# Editing an antibody Fv against a CopG-like protein

The target is the CopG-like domain-containing DNA-binding protein from Archaeoglobus veneficus.

Target sequence: MPKKRGDRKQETVSIRLPEELIREIERIIDEHPELGYVSVPEFVREAVRDYILYLRSLERESAESSTEQPQ

Starting Fv, numbered sequentially along each chain: VH: EVQLVESGGGLVQPGGSLRLSCAASGFTISSYNMHWVRQAPGKGLEWVAATNPKGGSTTYADSVKGRFTISADTSKNTAYLQMNSLRAEDTAVYYCARSDLPRPNAFDYWGQGTLVTVSS VL: DIQMTQSPSSLSASVGDRVTITCRASQSVSLRLAWYQQKPGKAPKLLIYSVVRLQSGVPSRFSGSRSGTDFTLTISSLQPEDFATYYCQQYILGATFGQGTKVEIK

Backbone model:
Amino acid sequence: MPKKRGDRKQETVSIRLPEELIREIERIIDEHPELGYVSVPEFVREAVRDYILYLRSLERESAESSTEQPQ
Amino acid sequence: EVQLVESGGGLVQPGGSLRLSCAASGFTISSYNMHWVRQAPGKGLEWVAATNPKGGSTTYADSVKGRFTISADTSKNTAYLQMNSLRAEDTAVYYCARSDLPRPNAFDYWGQGTLVTVSS
Amino acid sequence: DIQMTQSPSSLSASVGDRVTITCRASQSVSLRLAWYQQKPGKAPKLLIYSVVRLQSGVPSRFSGSRSGTDFTLTISSLQPEDFATYYCQQYILGATFGQGTKVEIK
């Protein structure tokens, strides 16, 4: 149950990533200012959302095209 | 050399039907997504429909759902757009385009377009 | 739906000018943003995909960038063959084009 207004644990959930992966992301952000990333968390959120939308497009595609091959 | 050639455009009355063809050469359409994009005279580009010819899946813009049908015949390397219940606002140049797989991609090759005029 | 709002709708420029065109997405489109060039009576031609990647054969005077949901196409030194209409397009969820920017001589 949420306890009080401003409890940050209810707005987001933390995950842990390997340091090597974080360093790779930081290098990309630093080397490519034209891509417009301002932080590692932003990079990760965008990559995850992009992949989720891709997977959802596969589900919609299958549902619209054939009844012979369910998901 | 990759080429897309549209055909089948013409003059048709409101409520009529027309079938457009997009003949592809230089690549196999079953390895790509195929799209129709239209452009009304003096206006911008509007995506109309897409198909994955290998899997047979289709998607449509809301403005054409229930009236237009995209399809493909991989043995003829050709995509089609069947247009029914045509309206004046469907008047446009219709382009065929392709996009790469497996993830959503930009449209890297386009045909020359075929003009559809819907007029009383 | 994802709307793409392009600005300006037209501009006049001279050969050699630096030209910028912007496109705003109504929500995140990740890096799935393309720019197309269209000349009168011709089909659109892909210039840039993935925000920053030049399509094969496109001159290096064209470049793309992003800040948040605002995308920019830049032509560093306008050439006579660059007078055309330019469209942005998102391709993360279906496809949506901006309304276009006409680049005219003068």
């Amino acid at each position: 149950m949420p306890k009080k207004r401003g409890d940050r644990k209810q707005e987001t959930v933390s995950i842990r990533l390997p340091e090597e992966l974080i360093r790779e992301i930081e290098r990309i952000i630093d080397e490519h200012p034209e891509l417009g990333y301002v932080s590692v968390p932003e990079f990760v959120r965008e990559a995850v959302r992009d992949y989720i939308l891709y997977l959802r497009s596969l589900e919609r595609e299958s549902a619209e095209s054939s009844t012979e091959q369910p998901q | 050399e990759v080429q897309l050639v549209e055909s089948g455009g013409g003059l048709v009355q409101p409520g009529g039907s027309l079938r457009l063809s997009c003949a592809a050469s230089g690549f196999t359409i079953s390895s790509y997504n195929m799209h129709w994009v239209r452009q009304a005279p003096g206006k911008g580009l509007e995506w109309v429909a897409a198909t994955n010819p290998k899997g047979g899946s289709t998607t449509y813009a809301d403005s054409v759902k229930g009236r237009f049908t995209i399809s493909a015949d991989t043995s003829k390397n050709t995509a089609y757009l069947q247009m029914n219940s045509l309206r004046a606002e469907d008047t446009a140049v219709y382009y065929c385009a392709r996009s790469d797989l497996p993830r959503p991609n930009a449209f890297d090759y386009w045909g020359q377009g075929t003009l559809v005029t819907v007029s009383s | 739906d994802i709307q793409m709002t392009q600005s300006p709708s037209s501009l006049s420029a001279s050969v050699g000018d630096r030209v910028t065109i912007t496109c705003r997405a109504s929500q995140s489109v990740s890096l799935r943003l393309a720019w197309y060039q269209q000349k009168p009576g011709k089909a659109p031609k892909l210039l840039i995909y993935s925000v920053v990647r030049l399509q094969s054969g496109v001159p290096s005077r064209f470049s793309g960038s992003r800040s948040g949901t605002d995308f920019t196409l830049t032509i560093s030194s306008l050439q006579p063959e660059d007078f055309a209409t330019y469209y942005c397009q998102q391709y993360i969820l279906g496809a949506t084009f901006g309304q276009g920017t006409k680049v005219e001589i003068k």

All structures and binding effects here come from computation rather than measurement.

## L:Ser28→Leu and L:Ser30→Asp

With L:Ser28→Leu and L:Ser30→Asp, the binder is predicted to hold the target more loosely. (H: and L: mark the heavy and light chains; unprefixed residues belong to the target.) These edits put a hydrophobic side chain and a negative charge into CDR-L1. Neither this candidate nor the start docks convincingly, so contacts cannot explain the loss.

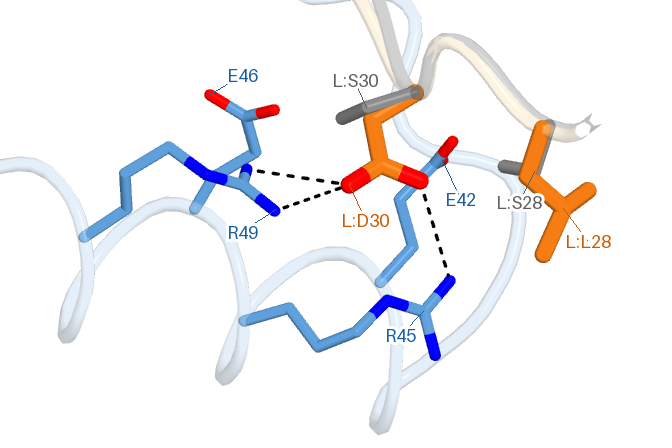
L:Ser28→Leu and L:Ser30→Asp near Glu42, Arg45, Glu46 and Arg49, with the old binder overlaid on the new pose, old side chains gray, new ones orange and target residues blue. These views use one predicted model apiece and draw its polar contacts as dashes; a bond that most other predictions lack is treated as absent in the text.

## H:Pro53→Val

Introducing H:Pro53→Val has about no effect on predicted binding. Valine frees the CDR-H2 backbone from the proline ring, but the binder's placement stays uncertain. The start remains the best design so far.

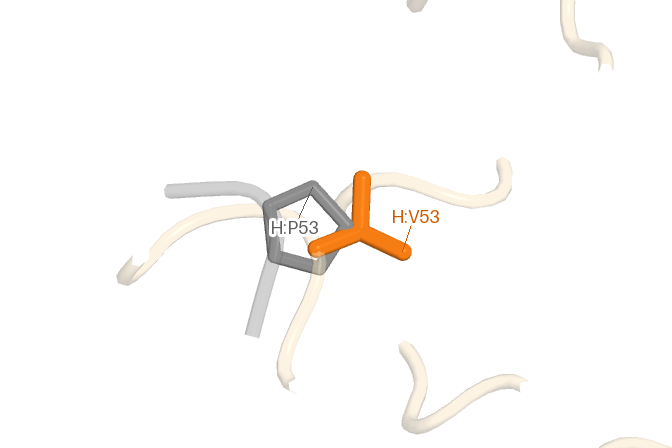
H:Pro53→Val, with no target residue near enough to draw.

## H:Asn52→Tyr and L:Val52→Thr

Together, H:Asn52→Tyr and L:Val52→Thr hurt modelled binding. CDR-H2 gains an aromatic ring, while CDR-L2 trades a methyl for a hydroxyl. There is no reliable docking to interpret, and neither edit can be singled out. Both are dropped.

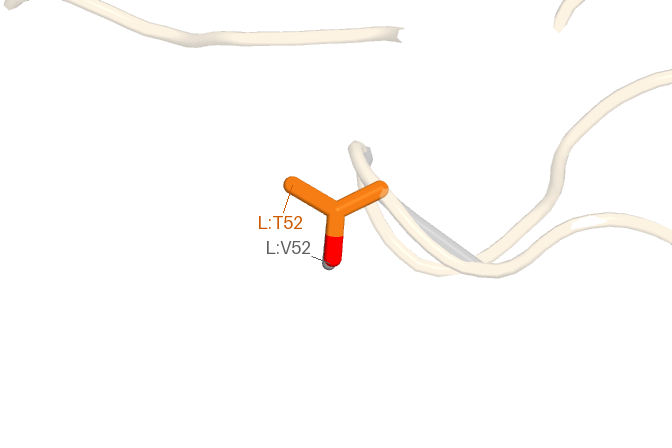
L:Val52→Thr, with the old binder overlaid on the new pose and no target residue in range.

## L:Arg32→Asn

L:Arg32→Asn is expected to leave affinity roughly intact, and arginine stays. The edit removes a positive charge from CDR-L1. With the complex unresolved either way, the tie says little about what that charge could do in a settled interface.

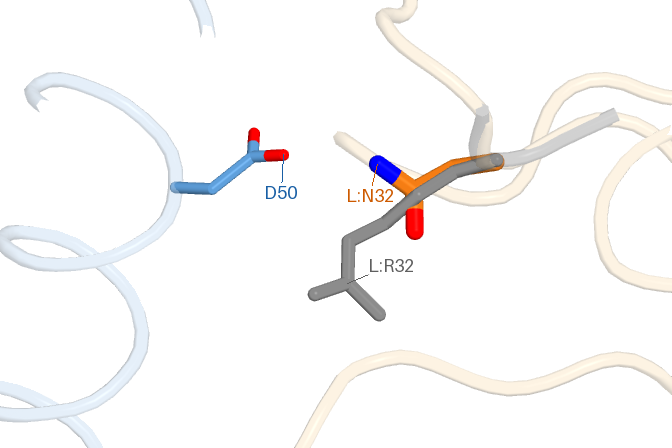
L:Arg32→Asn near Asp50, with the old binder overlaid on the new pose.

## H:Ser57→Thr

The computed outcome of H:Ser57→Thr is essentially no change. This CDR-H2 edit keeps the hydroxyl and adds a methyl. The serine has no dependable placement, whereas threonine grazes Glu61, Ser62 and Ser65, apparently too lightly to matter. Serine is kept.

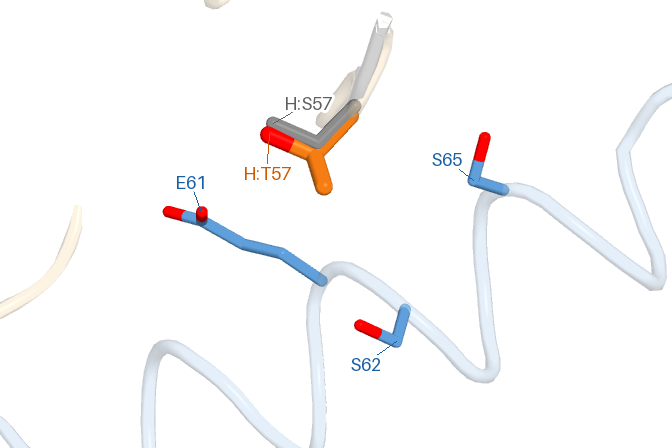
H:Ser57→Thr beside Glu61, Ser62 and Ser65, with the old binder overlaid on the new pose.

## L:Ser28→Tyr

Carrying L:Ser28→Tyr, the binder is predicted to bind more loosely, so the edit is dropped. Here position 28 changes alone, which suggests that a bulky, uncharged ring suits this part of CDR-L1 poorly. The docking is too uncertain to show why.

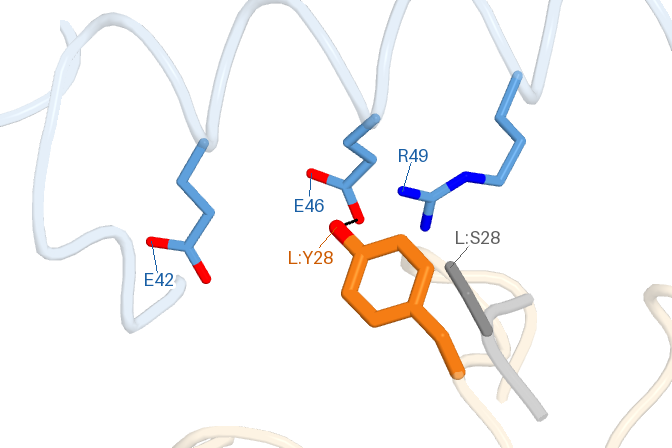
L:Ser28→Tyr near Glu42, Glu46 and Arg49.

## L:Leu93→Trp

When introduced into CDR-L3, L:Leu93→Trp impairs predicted binding. Both side chains are hydrophobic, but the indole is larger and more rigid. It may be harder to accommodate, though neither version has trustworthy contacts to check that against. Leucine stays.

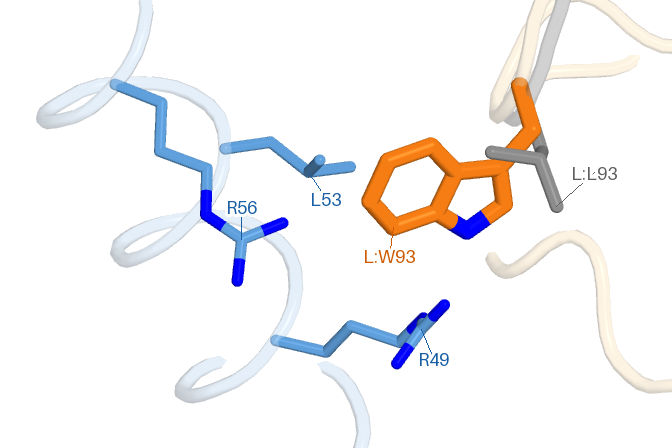
L:Leu93→Trp near Arg49, Leu53 and Arg56, with the old binder overlaid on the new pose.

## H:Asn52→Leu and H:Pro102→Ser

The pair H:Asn52→Leu and H:Pro102→Ser neither helps nor hurts modelled binding appreciably. CDR-H2 loses a polar amide and CDR-H3 loses a backbone restraint, without a clear binding mode emerging. The effects could be small or could cancel, and neither edit is kept.

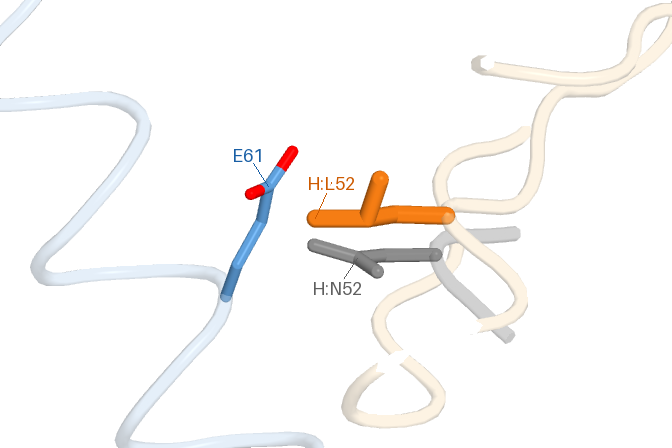
H:Asn52→Leu near Glu61.

## L:Ser28→Trp and L:Val52→Tyr

L:Ser28→Trp with L:Val52→Tyr is expected to lower affinity. Large aromatics enter CDR-L1 and CDR-L2, and the binder's position remains undefined. The loss echoes tyrosine at L:28, but either edit could be responsible. The start is still the best design so far.

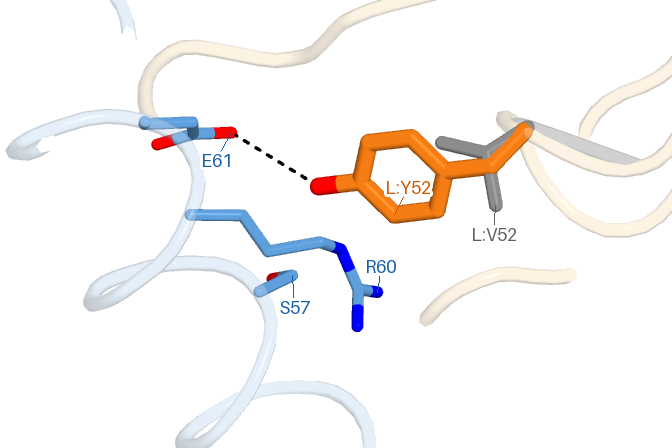
L:Val52→Tyr near Ser57, Arg60 and Glu61, with the old binder overlaid on the new pose.

## H:Gly55→Val and L:Ser28→Lys

The predicted outcome of H:Gly55→Val and L:Ser28→Lys is an improvement, and this candidate becomes the best design so far. A recognizable interface replaces the uncertain docking. In CDR-H2, the backbone of H:Val55 hydrogen-bonds to Ser65, and in CDR-L1 the backbone of L:Lys28 hydrogen-bonds to Arg49. Both partners lie in helical parts of the target.

Since these bonds use the binder's main chain, the side chains may act indirectly. Valine restricts a loop more than glycine does. Lysine, unlike the leucine, tyrosine and tryptophan tried at L:28, brings a positive charge toward a target rich in acidic residues. Both explanations are plausible, but the credit belongs to the pair.

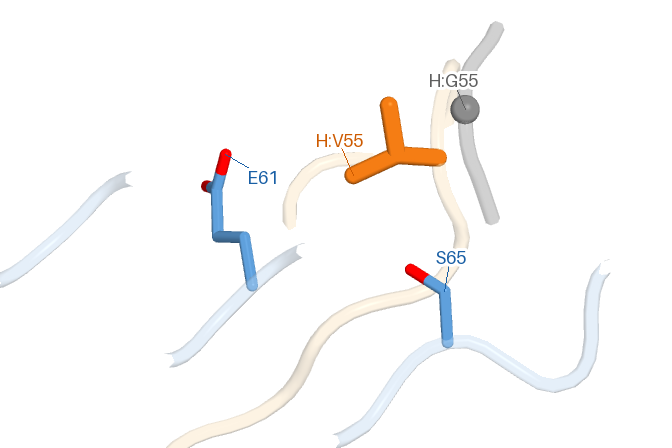
H:Gly55→Val beside Glu61 and Ser65.

## L:Leu31→Thr

With L:Leu31→Thr, the binder is predicted to bind far more loosely. This CDR-L1 leucine rests against Leu35, a hydrophobic residue among the target's many charges. With threonine, the binder no longer docks convincingly. The shorter, more polar side chain probably cannot maintain that nonpolar contact, and leucine is retained.

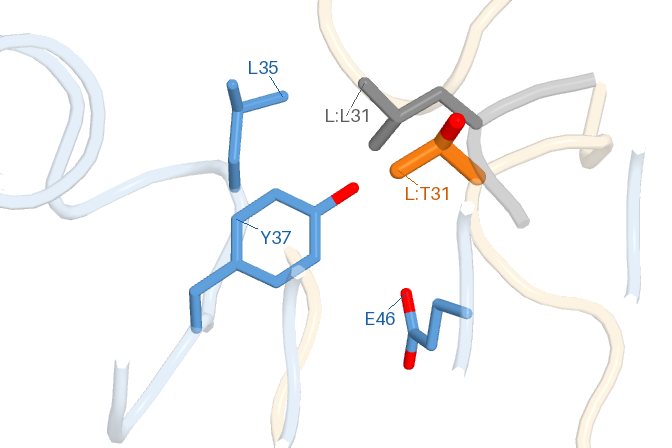
L:Leu31→Thr near Leu35, Tyr37 and Glu46.

## L:Val52→Ala

Introducing L:Val52→Ala improves predicted binding, giving a new best design so far. Valine in this CDR-L2 position presses against Glu34 and Leu35. Alanine only brushes them, but neighboring L:Val51 now packs against Leu35.

My reading is that trimming the side chain lets the loop settle more comfortably against this helix. That fits the earlier losses with valine-sized threonine and larger tyrosine, although both came with a second edit. Less contact at one position can accompany a better fit overall.

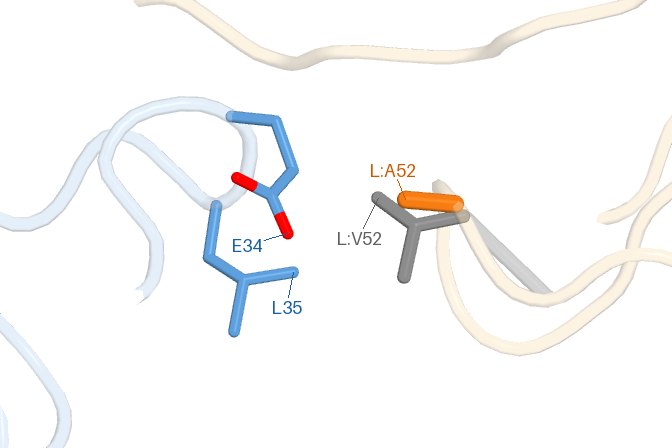
L:Val52→Ala beside Glu34 and Leu35.

## H:Pro102→Glu

H:Pro102→Glu hurts modelled binding severely and is discarded. The CDR-H3 proline makes only light contact with Tyr54, and glutamate holds no lasting contact at all. The larger damage is next door: the binder shifts, and H:Arg103 loses both its salt bridge to Asp50 and its packing against Tyr54.

Proline likely shapes the loop that presents this arginine, and a carboxylate near Asp50 may add repulsion. Serine was tolerated here in a paired edit, but that binder had no settled interface to lose.

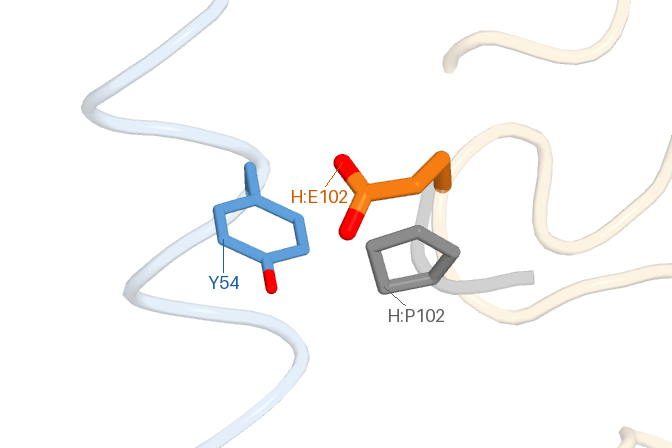
H:Pro102→Glu near Tyr54.

## H:Thr58→Ile

H:Thr58→Ile is expected to leave affinity about where it is. Threonine and isoleucine both just skim Glu64 from CDR-H2. Both are beta-branched, and at such a glancing contact the swap from polar to hydrophobic seems to matter little. Threonine stays.

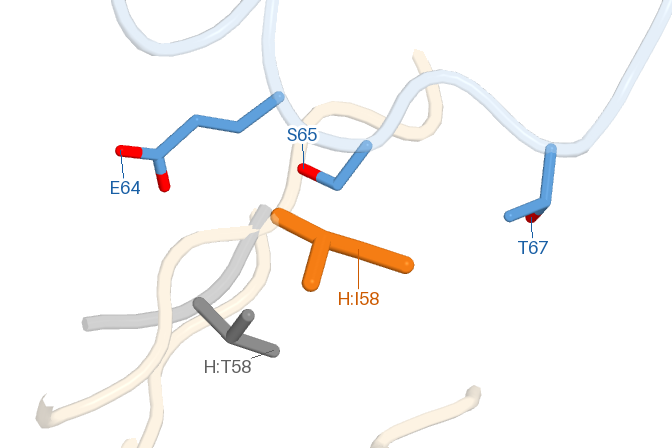
H:Thr58→Ile near Glu64, Ser65 and Thr67.

## L:Leu31→Tyr

The computed outcome of L:Leu31→Tyr is a large loss. In the best design so far, leucine nestles against both Leu35 and the loop residue Tyr37. With tyrosine, the docking becomes unreliable. Since a smaller and a larger replacement both do badly, and both carry a hydroxyl, the site seems to favor leucine's size and purely nonpolar character. Leucine is kept.

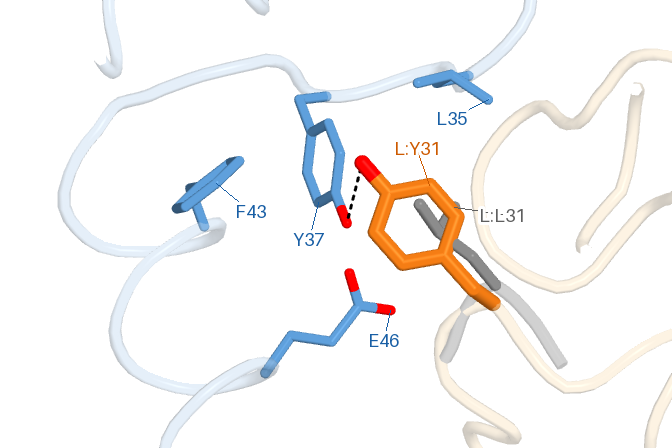
L:Leu31→Tyr near Leu35, Tyr37, Phe43 and Glu46.

## H:Pro102→Tyr and H:Pro104→Asn

With H:Pro102→Tyr and H:Pro104→Asn, the binder is predicted to bind much more loosely, and both edits are dropped. The two prolines flank H:Arg103 and lightly touch Tyr54. Tyrosine keeps that faint contact, while asparagine makes no steady one.

The binder shifts and H:Arg103 no longer packs against Tyr54. A new hydrogen bond from H:Asn52 to Glu61 and packing of H:Val55 against Glu61 do not compensate. This again suggests that CDR-H3 rigidity supports the arginine, though the two edits cannot be separated.

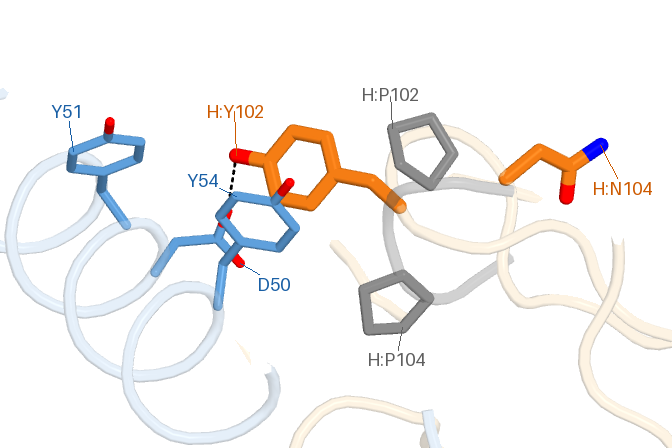
H:Pro102→Tyr and H:Pro104→Asn near Asp50, Tyr51 and Tyr54.

## L:Ile92→Leu

When introduced into CDR-L3, L:Ile92→Leu improves predicted binding and is carried forward. Both isomers pack against the helical Leu53, so the hydrophobic contact survives. What is new is a hydrogen bond from L:Gln27, in CDR-L1, to Arg49. Moving the branch point away from the backbone may let the adjacent loops adjust enough to form it.

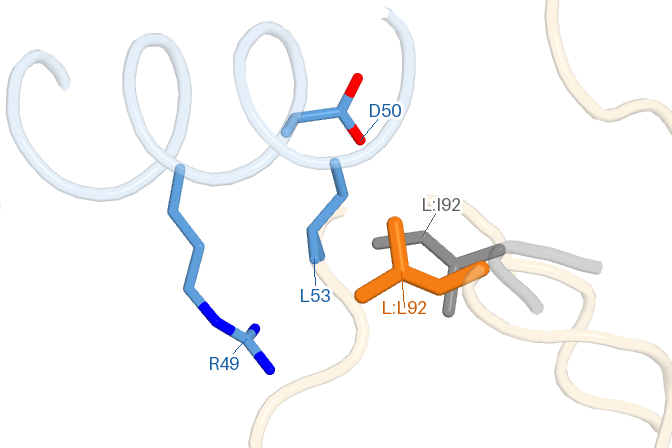
L:Ile92→Leu near Arg49, Asp50 and Leu53.

## The final design and what this target favors

The best design overall carries H:Gly55→Val, L:Ser28→Lys, L:Val52→Ala and L:Ile92→Leu. Its predicted binding is far better than the start's, with moderate confidence in the interface.

Final Fv: VH: EVQLVESGGGLVQPGGSLRLSCAASGFTISSYNMHWVRQAPGKGLEWVAATNPKVGSTTYADSVKGRFTISADTSKNTAYLQMNSLRAEDTAVYYCARSDLPRPNAFDYWGQGTLVTVSS VL: DIQMTQSPSSLSASVGDRVTITCRASQKVSLRLAWYQQKPGKAPKLLIYSVARLQSGVPSRFSGSRSGTDFTLTISSLQPEDFATYYCQQYLLGATFGQGTKVEIK

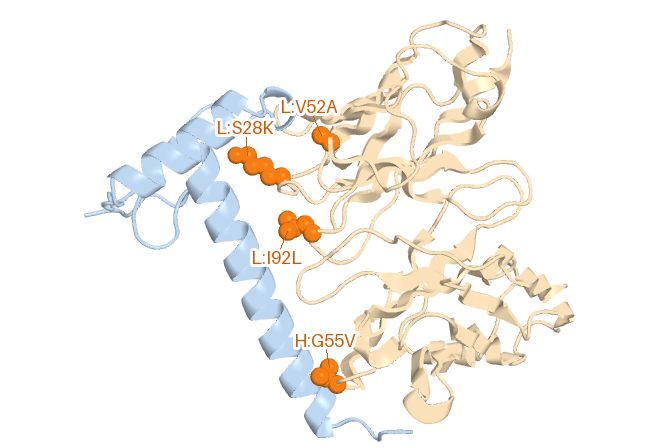
The whole final complex, with the target pale blue, the binder pale orange and the side chains that differ from the start as orange spheres.

The predictions favor aliphatic side chains over the target's hydrophobic spots. L:Leu31 covers Leu35 and Tyr37, L:Val51 also meets Leu35, and a small alanine at L:52 appears to leave them room. L:Leu92 and L:Leu93 cover Leu53.

Around these spots, the models favor positive charges and hydrogen-bond partners. Asp50 forms salt bridges with H:Arg103 and L:Arg32 and a hydrogen bond with L:Ser30. H:Arg103 and H:Pro102 also lie against Tyr54. The framework contributes through L:Arg66, which pairs with Glu46 and hydrogen-bonds to the backbone at Glu34 and Leu35. Arg49 bonds to L:Gln27 and the backbone of L:Lys28. CDR-H2 adds a polar edge, with hydrogen bonds from H:Val55 to Ser65, H:Ser57 to Glu61, and H:Thr58 to Glu64 and Glu68. Many of these roles rest on the modelled structure alone.

The predictions argue most strongly against replacing L:Leu31 with threonine or tyrosine, and against disturbing the prolines around H:Arg103, whether with glutamate at H:102 or by replacing both. With less structural support, they also disfavor bulky aromatics at L:28 and L:93.